A binder for this site on the NIPSNAP protein faced a largely polar surface with little exposed hydrocarbon. Amides and charges of both signs lay among a few prolines and aliphatic side chains. Covering such a surface strips water from polar groups, and the binder had to repay that cost with hydrogen bonds, salt bridges and close packing.

The target sequence was: MGRVVSVHEYELRPGVEPADFERALGDAERRGLFDLPGLSEHHFLRGLKGARRGGYAAVWIFESREAWEKLWGPPGAPLPPSHYPPKWQVWENEILAPMLSQDPDTIRFTSYEEVRH

The starting design, a minibinder of 94 residues, was: NGENEEERRRLIEELTRRFKEDARVLRGADLDSPKYGEIVSQYYDPYRRMRRAGGNVAALREVLRELKRWEVEVLAKQPDIRRRGREIYLRELQ

Predicted starting complex, target first:
């Protein structure tokens, strides 16, 4: 079973400056909000080229399909937001919701299982 | 109508203030503790509903009623969270 990689794409609210958003990311890091069981890496990204140029994204890398499913439910039966880890609920509701143009539950995201070859 | 618009405005203002004040207190919750994690999750349920209510007055009234109940029945009974939240707040004022 390979790792699971989730890509979340963010749209900032009008009036939210890139520097303000990046500062909020740093605050979330300092608070340890991404210290979740089975989350092995994460990366915040700013689009360099293409359709997402200038836009923000996050990559979340989970150590296994099992670890990912423990947090979020299986792909066919996702857990509701009230069952997310409390640190993730702080991240979505306190950090993301005030800064994004859409509700965190409607962020464009896709989860991929790592292909081994 | 104007009466609904005025009530909607008052509800949003009160909810925003209460959620802000409650969030400040909840900074004292140990997010690695299952007990306190559950309390934080209970706070975010009505907060999500407020955000998704789209200004619907009946939905906002319901959120306010639930938040007030939770404040009395749950948050008020958490002296350790409240104490730690106060300590964090005072430190940040410095």
């Amino acid at each position: 079973m390979g790792r699971v990689v989730s890509v979340h794409e963010y749209e900032l609210r009008p009036g939210v400056e890139p520097a303000d958003f990046e500062r909020a990311l740093g605050d979330a890091e300092r608070r340890g909000l991404f210290d979740l069981p089975g989350l092995s890496e994460h990366h915040f990204l700013r689009g360099l080229k293409g359709a997402r140029r200038g836009g923000y994204a996050a990559v979340w890398i989970f150590e296994s399909r099992e670890a990912w499913e423990k947090l979020w439910g299986p792909p066919g039966a996702p857990l509701p937001p009230s069952h997310y880890p409390p640190k993730w609920q702080v991240w979505e509701n306190e950090i993301l919701a005030p800064m994004l143009s859409q509700d965190p539950d409607t962020i464009r995201f896709t989860s991929y299982e790592e292909v081994r070859h | 109508n104007g009466e609904n618009e005025e009530e909607r405005r008052r509800l949003i203002e009160e909810l925003t203030r209460r959620f802000k004040e409650d969030a400040r207190v909840l900074r004292g919750a140990d997010l690695d503790s299952p007990k306190y994690g559950e309390i934080v999750s209970q706070y975010y349920d009505p907060y999500r509903r407020m955000r998704r209510a789209g200004g619907n007055v009946a939905a906002l009234r319901e959120v306010l009623r639930e938040l007030k109940r939770w404040e009395v029945e749950v948050l008020a009974k958490q002296p350790d969270i409240r104490r730690r939240g106060r300590e964090i707040y005072l430190r940040e004022l410095q």

All structures and effects on binding described here came from a predictive model, and none was measured in a laboratory.

In the starting complex, binder R27 in helix 1 lay against target R31 despite their like charges. In the following loop, binder L31 packed against target K87 and V90, and binder D32 formed a salt bridge with that lysine. Helix 2 supplied the rest. Its S41 and R48 hydrogen-bonded to target Q89, with R48 also resting on target P81. Binder Y44 covered target Q89, V90 and N93, and binder Y47 also met N93. Binder R51 hydrogen-bonded to target N93, touched target A97 and, like its neighbor R52, paired with target D103.

A script chose the substitutions, and each mutant was compared with the parent, meaning the best design up to that point. All substitutions were in the binder.

The first mutant combined Y44F with D80E, and predicted binding was improved. F44 kept the tyrosine's packing against target Q89, V90 and N93, so those contacts did not require the hydroxyl. Removing it may have lowered the cost of burying the ring beside the valine. Position 80, in helix 4, had no lasting contact with the target as either acid, but its share of the gain could not be separated. Both substitutions were carried forward.

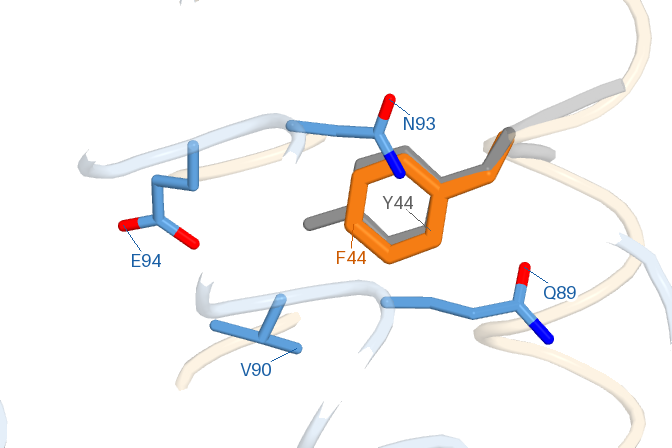
Y44F is shown with target Q89, V90, N93 and E94, with the old side chain in gray, the new one in orange and target residues in blue. Dashes in these pictures mark polar contacts in a single prediction; a bond that most other predictions lack is treated as absent in the text.

With A23R and Y43H, predicted affinity increased. The alanine in helix 1 had made no steady contact, whereas R23 reached target E94 and packed against it. A long, positive side chain plausibly suited that acidic neighbor, although no salt bridge between them was seen. Position 43 stayed out of contact, and elsewhere binder R51 gained a salt bridge to target D105. This mutant became the parent.

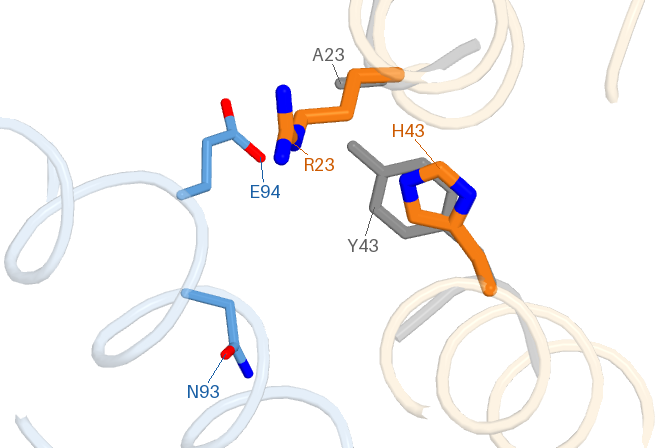
A23R and Y43H are shown with target N93 and E94.

The calculation favored the next pair, Y36D and R86L. Neither position 36 in helix 2 nor position 86 in helix 4 engaged the target before or after, and the only new contact was binder R48 settling against target S82. The benefit may have been indirect, perhaps through the stability or placement of the helices. Both substitutions passed into the parent.

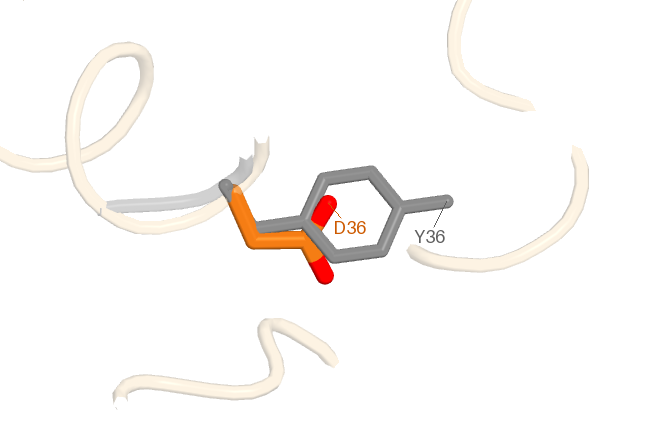
Y36D is shown, with no target residue near enough to draw.

L31W together with V40I sent computed binding sharply down. The leucine had rested on target K87 and V90, while the tryptophan lay against L33, P86 and K87 and left V90. Binder V40 had only grazed target P86 and V90, and I40 pressed on P86. The salt bridge from binder D32 to target K87 disappeared, as did a hydrogen bond from binder S41 to the backbone of target S82. Added bulk seemed to have displaced these polar pairs, and the parent was kept.

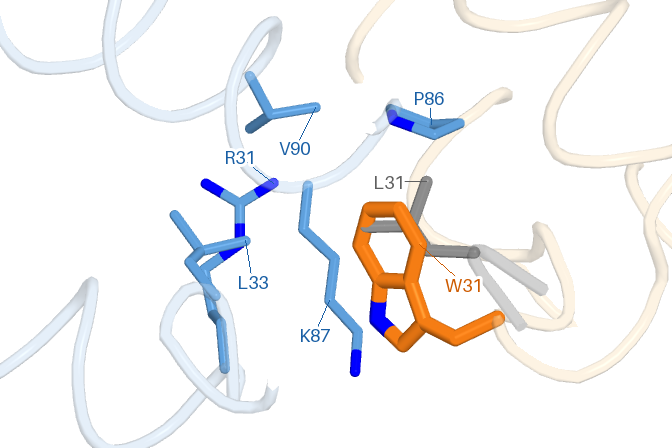
L31W is shown among target R31, L33, P86, K87 and V90.

A mutant carrying D32W and Y47S was far less likely to bind, by the model. It could not be placed reliably on the target, so its contacts were unknown. Tryptophan could not have replaced the charge that paired with target K87, and serine lacked the ring that had covered target N93. Either loss might have been responsible, and neither substitution was retained.

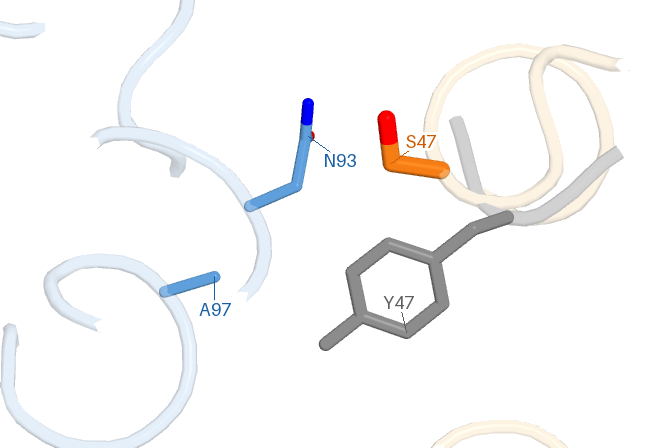
Y47S is shown near target N93 and A97, with the mutant laid onto the parent's pose.

For E7L with E71F, predicted affinity decreased greatly. The glutamates, in helices 1 and 3, had made no stable contact with the target, yet the mutant had no dependable binding geometry. The contacts did not explain this. Exchanging charged residues for hydrophobic ones may have disturbed the binder's own fold, and both glutamates stayed.

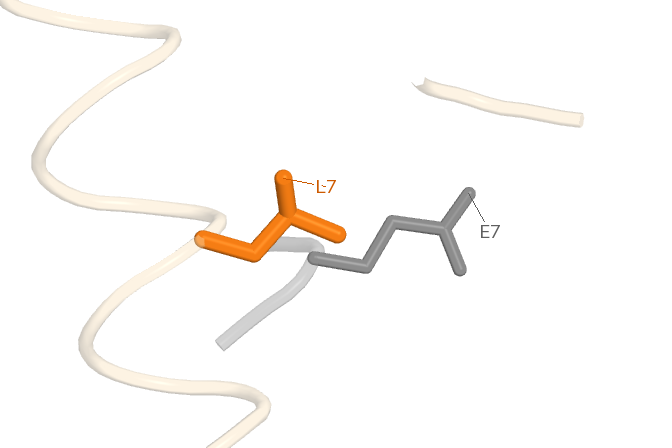
E7L is shown, with no target residue within drawing range.

The combination of R23H and G37A was strongly disfavored by the calculation and was dropped. H23 still lay against target E94, as the arginine had. In helix 2, G37 had just brushed target P86, and the alanine's methyl group now packed against it. That closer contact may have been crowding where the helix needed to approach the proline, although the shorter, mostly neutral histidine could also have contributed.

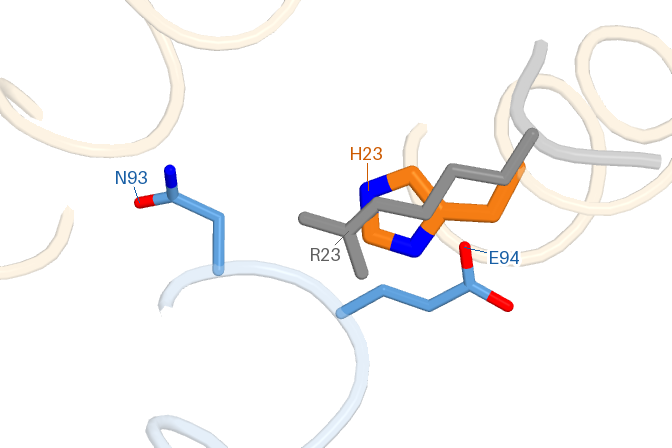
R23H is shown beside target N93 and E94.

N4E and Y47F left predicted binding essentially unchanged. Position 4 in helix 1 was out of contact in both forms. F47 covered target N93 as the tyrosine had, suggesting that the ring mattered more than its hydroxyl. Binder R51 lost its packing against target A97 at no evident net cost. With nothing gained, the parent stood.

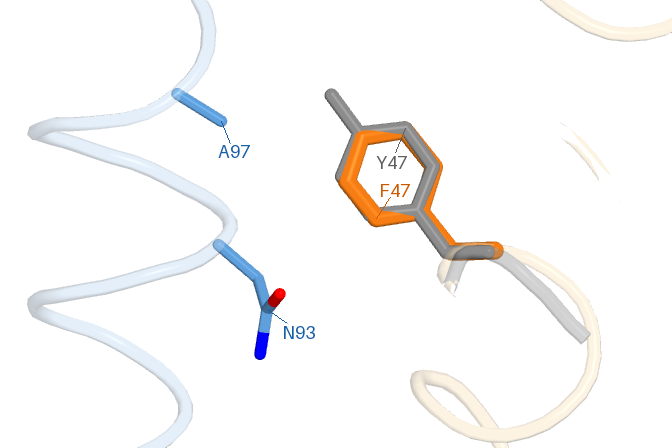
Y47F is shown with target N93 and A97.

Computed binding also held about level with D45N and R52H. Position 45 skimmed target S82 as either acid or amide. R52, which in this parent made only a glancing contact with target D105, gave way to a histidine that hydrogen-bonded to target D103 and D105 and packed against the latter. These new bonds may have done little more than replace bonds to water. The mutant was not adopted.

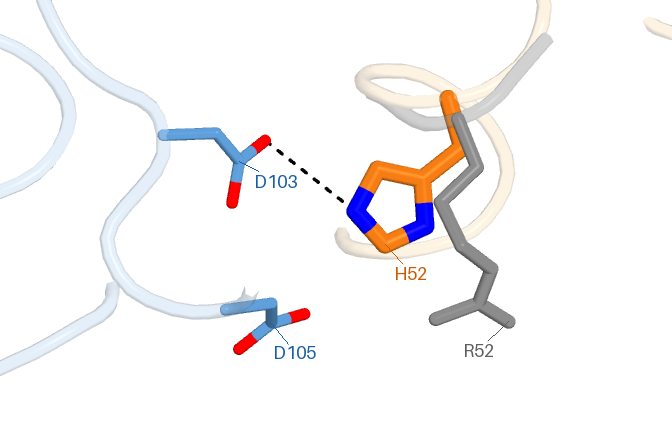
R52H is shown with target D103 and D105.

When R23Y was paired with L31A, predicted binding was greatly reduced. The model found no convincing arrangement of the complex. In the parent, R23 had met target E94 and L31 had spanned target K87 and V90. Alanine was probably too short to cover the valine and the lysine's hydrocarbon stem, but harm from the tyrosine could not be excluded. The parent remained in place.

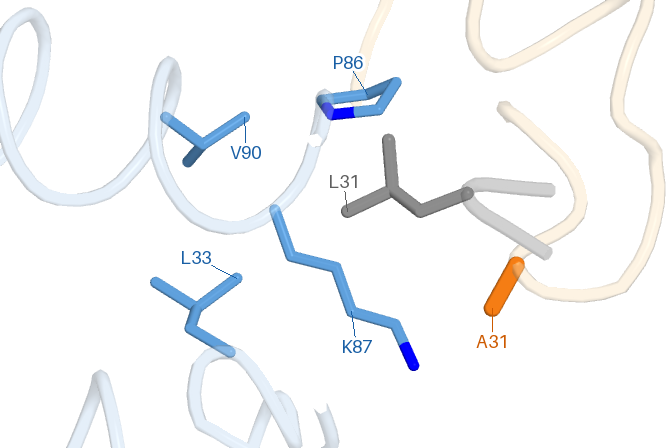
L31A is shown on the parent's pose, with target L33, P86, K87 and V90.

R27P with Y47W made the design much less likely to bind, by the model, and was discarded. Proline removed the positive charge next to target R31, but it also removed the packing against that residue, and having no backbone NH it may have distorted helix 1. W47 still lay on target N93, while binder R48 lost touch with target S82. Any relief of charge repulsion was apparently outweighed.

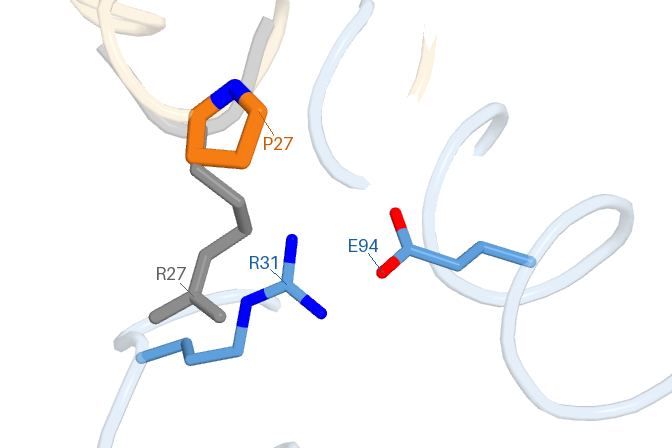
R27P is shown with target R31 and E94.

Predicted affinity hardly moved with R23L and Y47F. Leucine took over the arginine's packing against target E94, and phenylalanine again covered target N93. Since Y47F had already appeared in a neutral mutant, this suggested that position 23 did not need a positive charge and that aliphatic contact could serve. The parent kept R23 and Y47.

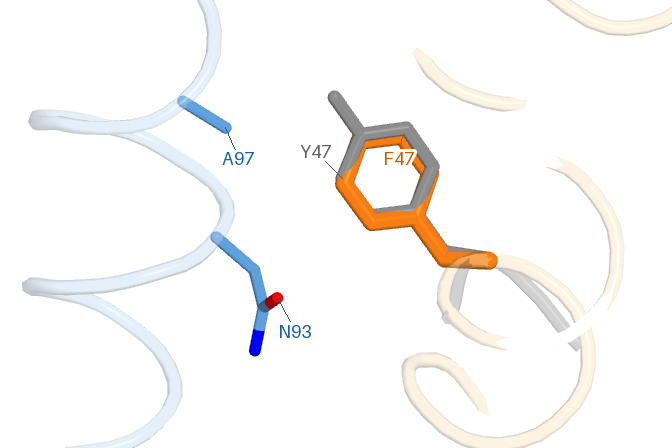
Y47F is shown next to target N93 and A97.

The mutant with L31D and G37H was heavily disfavored by the calculation. No trustworthy pose emerged, leaving only the parent's contacts to reason from. Aspartate would have put a short, strongly hydrated group where leucine had covered target V90, a cost that nearby target K87 might not have offset. Histidine would have needed room beside target P86, where glycine had needed almost none. Neither was carried forward.

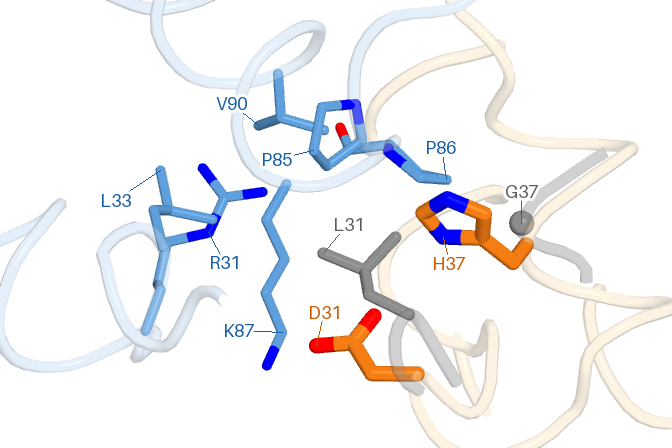
L31D and G37H are overlaid on the parent's pose, with target R31, L33, P85, P86, K87 and V90.

Computed binding went down steeply with D32R and Y47A. The charge reversal replaced the salt bridge to target K87 with a marginal contact between two positive residues. A47 no longer reached target N93, and binder L31 also came away from target V90. Both the loop and helix 2 had thus lost contacts, so the damage could not be assigned to one substitution. The parent was retained.

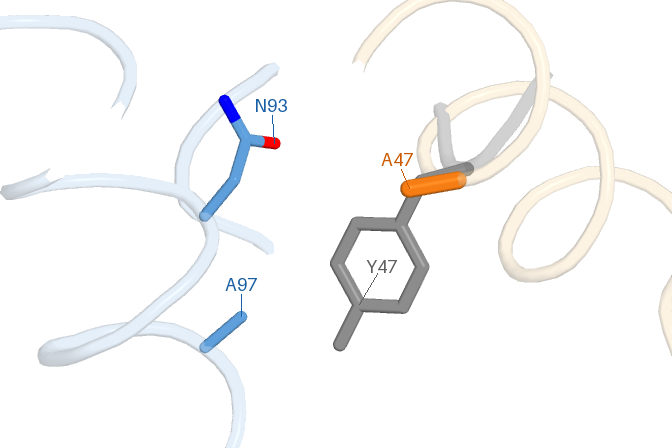
Y47A is shown with target N93 and A97.

R65K and K68L, both in helix 3, were neither favored nor disfavored to any clear degree. The old and new side chains alike made no persistent contact with the target. Binder R51 again slipped off target A97, which suggested that this contact was a minor one. The substitutions were set aside.

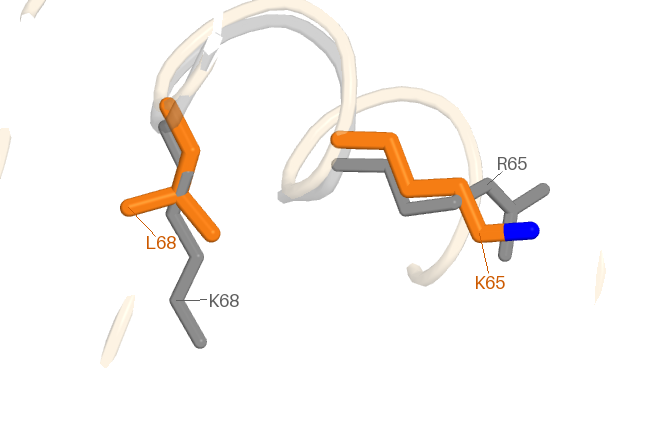
R65K and K68L are shown, with no target residue close enough to include.

With G37A and D45E, predicted affinity decreased by a large margin, and the parent stayed. A37 once more pressed against target P86, which glycine had only brushed. E45 grazed target S82 as the aspartate had, but binder R48 lost its packing on that serine. G37A had now accompanied a large loss alongside two different partners, strengthening the inference that even a methyl group was too much here.

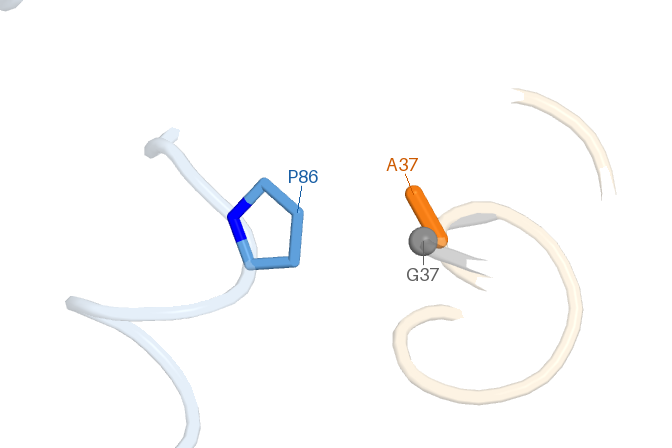
G37A is shown beside target P86.

Predicted binding was severely reduced by L31Q and Y47Q, and the model could not settle on a placement for this mutant. Glutamine offered reasonable length at both positions, but its polar amide was probably a poor replacement for leucine against target K87 and V90, or for a broad ring against target N93. Both substitutions were rejected.

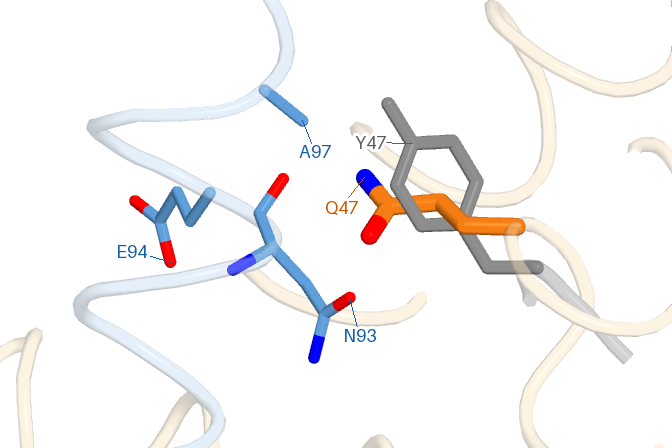
Y47Q is shown on the parent's pose, with target N93, E94 and A97.

G37A combined with Y47K was also far less likely to bind, by the model, and was not kept. Its position on the target was too uncertain for contacts to be read. The suspected crowding at target P86 may have recurred, and flexible lysine lacked the flat face that tyrosine had presented to target N93.

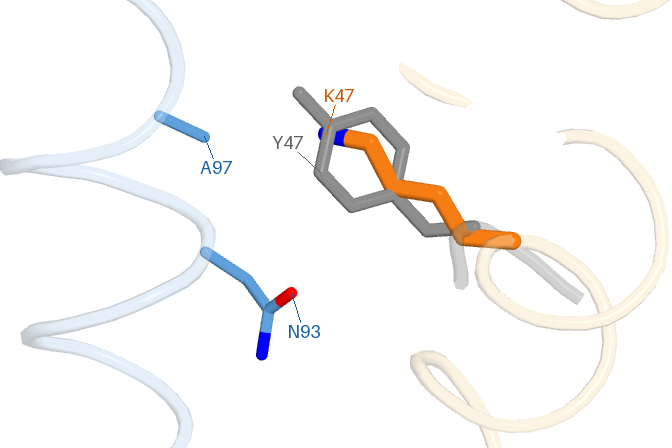
Y47K is shown with target N93 and A97.

The best design overall was therefore the third mutant, which carried A23R, Y36D, Y43H, Y44F, D80E and R86L. Its predicted binding was greatly improved over the start, and its interface was modelled with confidence.

Its sequence was: NGENEEERRRLIEELTRRFKEDRRVLRGADLDSPKDGEIVSQHFDPYRRMRRAGGNVAALREVLRELKRWEVEVLAKQPEIRRRGLEIYLRELQ

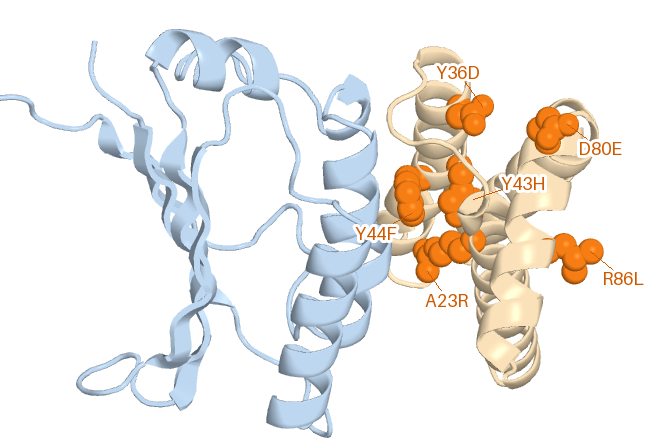
The whole final complex is shown with the target in pale blue, the binder in pale orange and the side chains that differ from the start as orange spheres.

Taken together, the predictions favored a binder that laid aromatic rings across the target helix bearing Q89, V90 and N93. Phenylalanine served at binder position 44, and either tyrosine or phenylalanine at 47. In the loop, they favored leucine at 31 against target K87 and V90, and an acid at 32 to pair with that lysine. Arginine or leucine at binder position 23 reached target E94. Around these, the best design kept binder R27 against target R31, binder S41 and R48 bonded to target Q89, and binder R51 linked to target N93 and D103, though those last three binder residues were never varied.

The calculation disfavored mutants with any side chain added at binder G37, a larger, smaller or polar residue at 31, no acid at 32, a nonaromatic residue at 47, a ring at 23 or proline at 27. It also disfavored making binder E7 and E71 hydrophobic, although they lay outside the interface. Because substitutions always came in pairs, the best-supported preferences were those that recurred: leucine at 31, glycine at 37 and a six-membered aromatic ring at 47.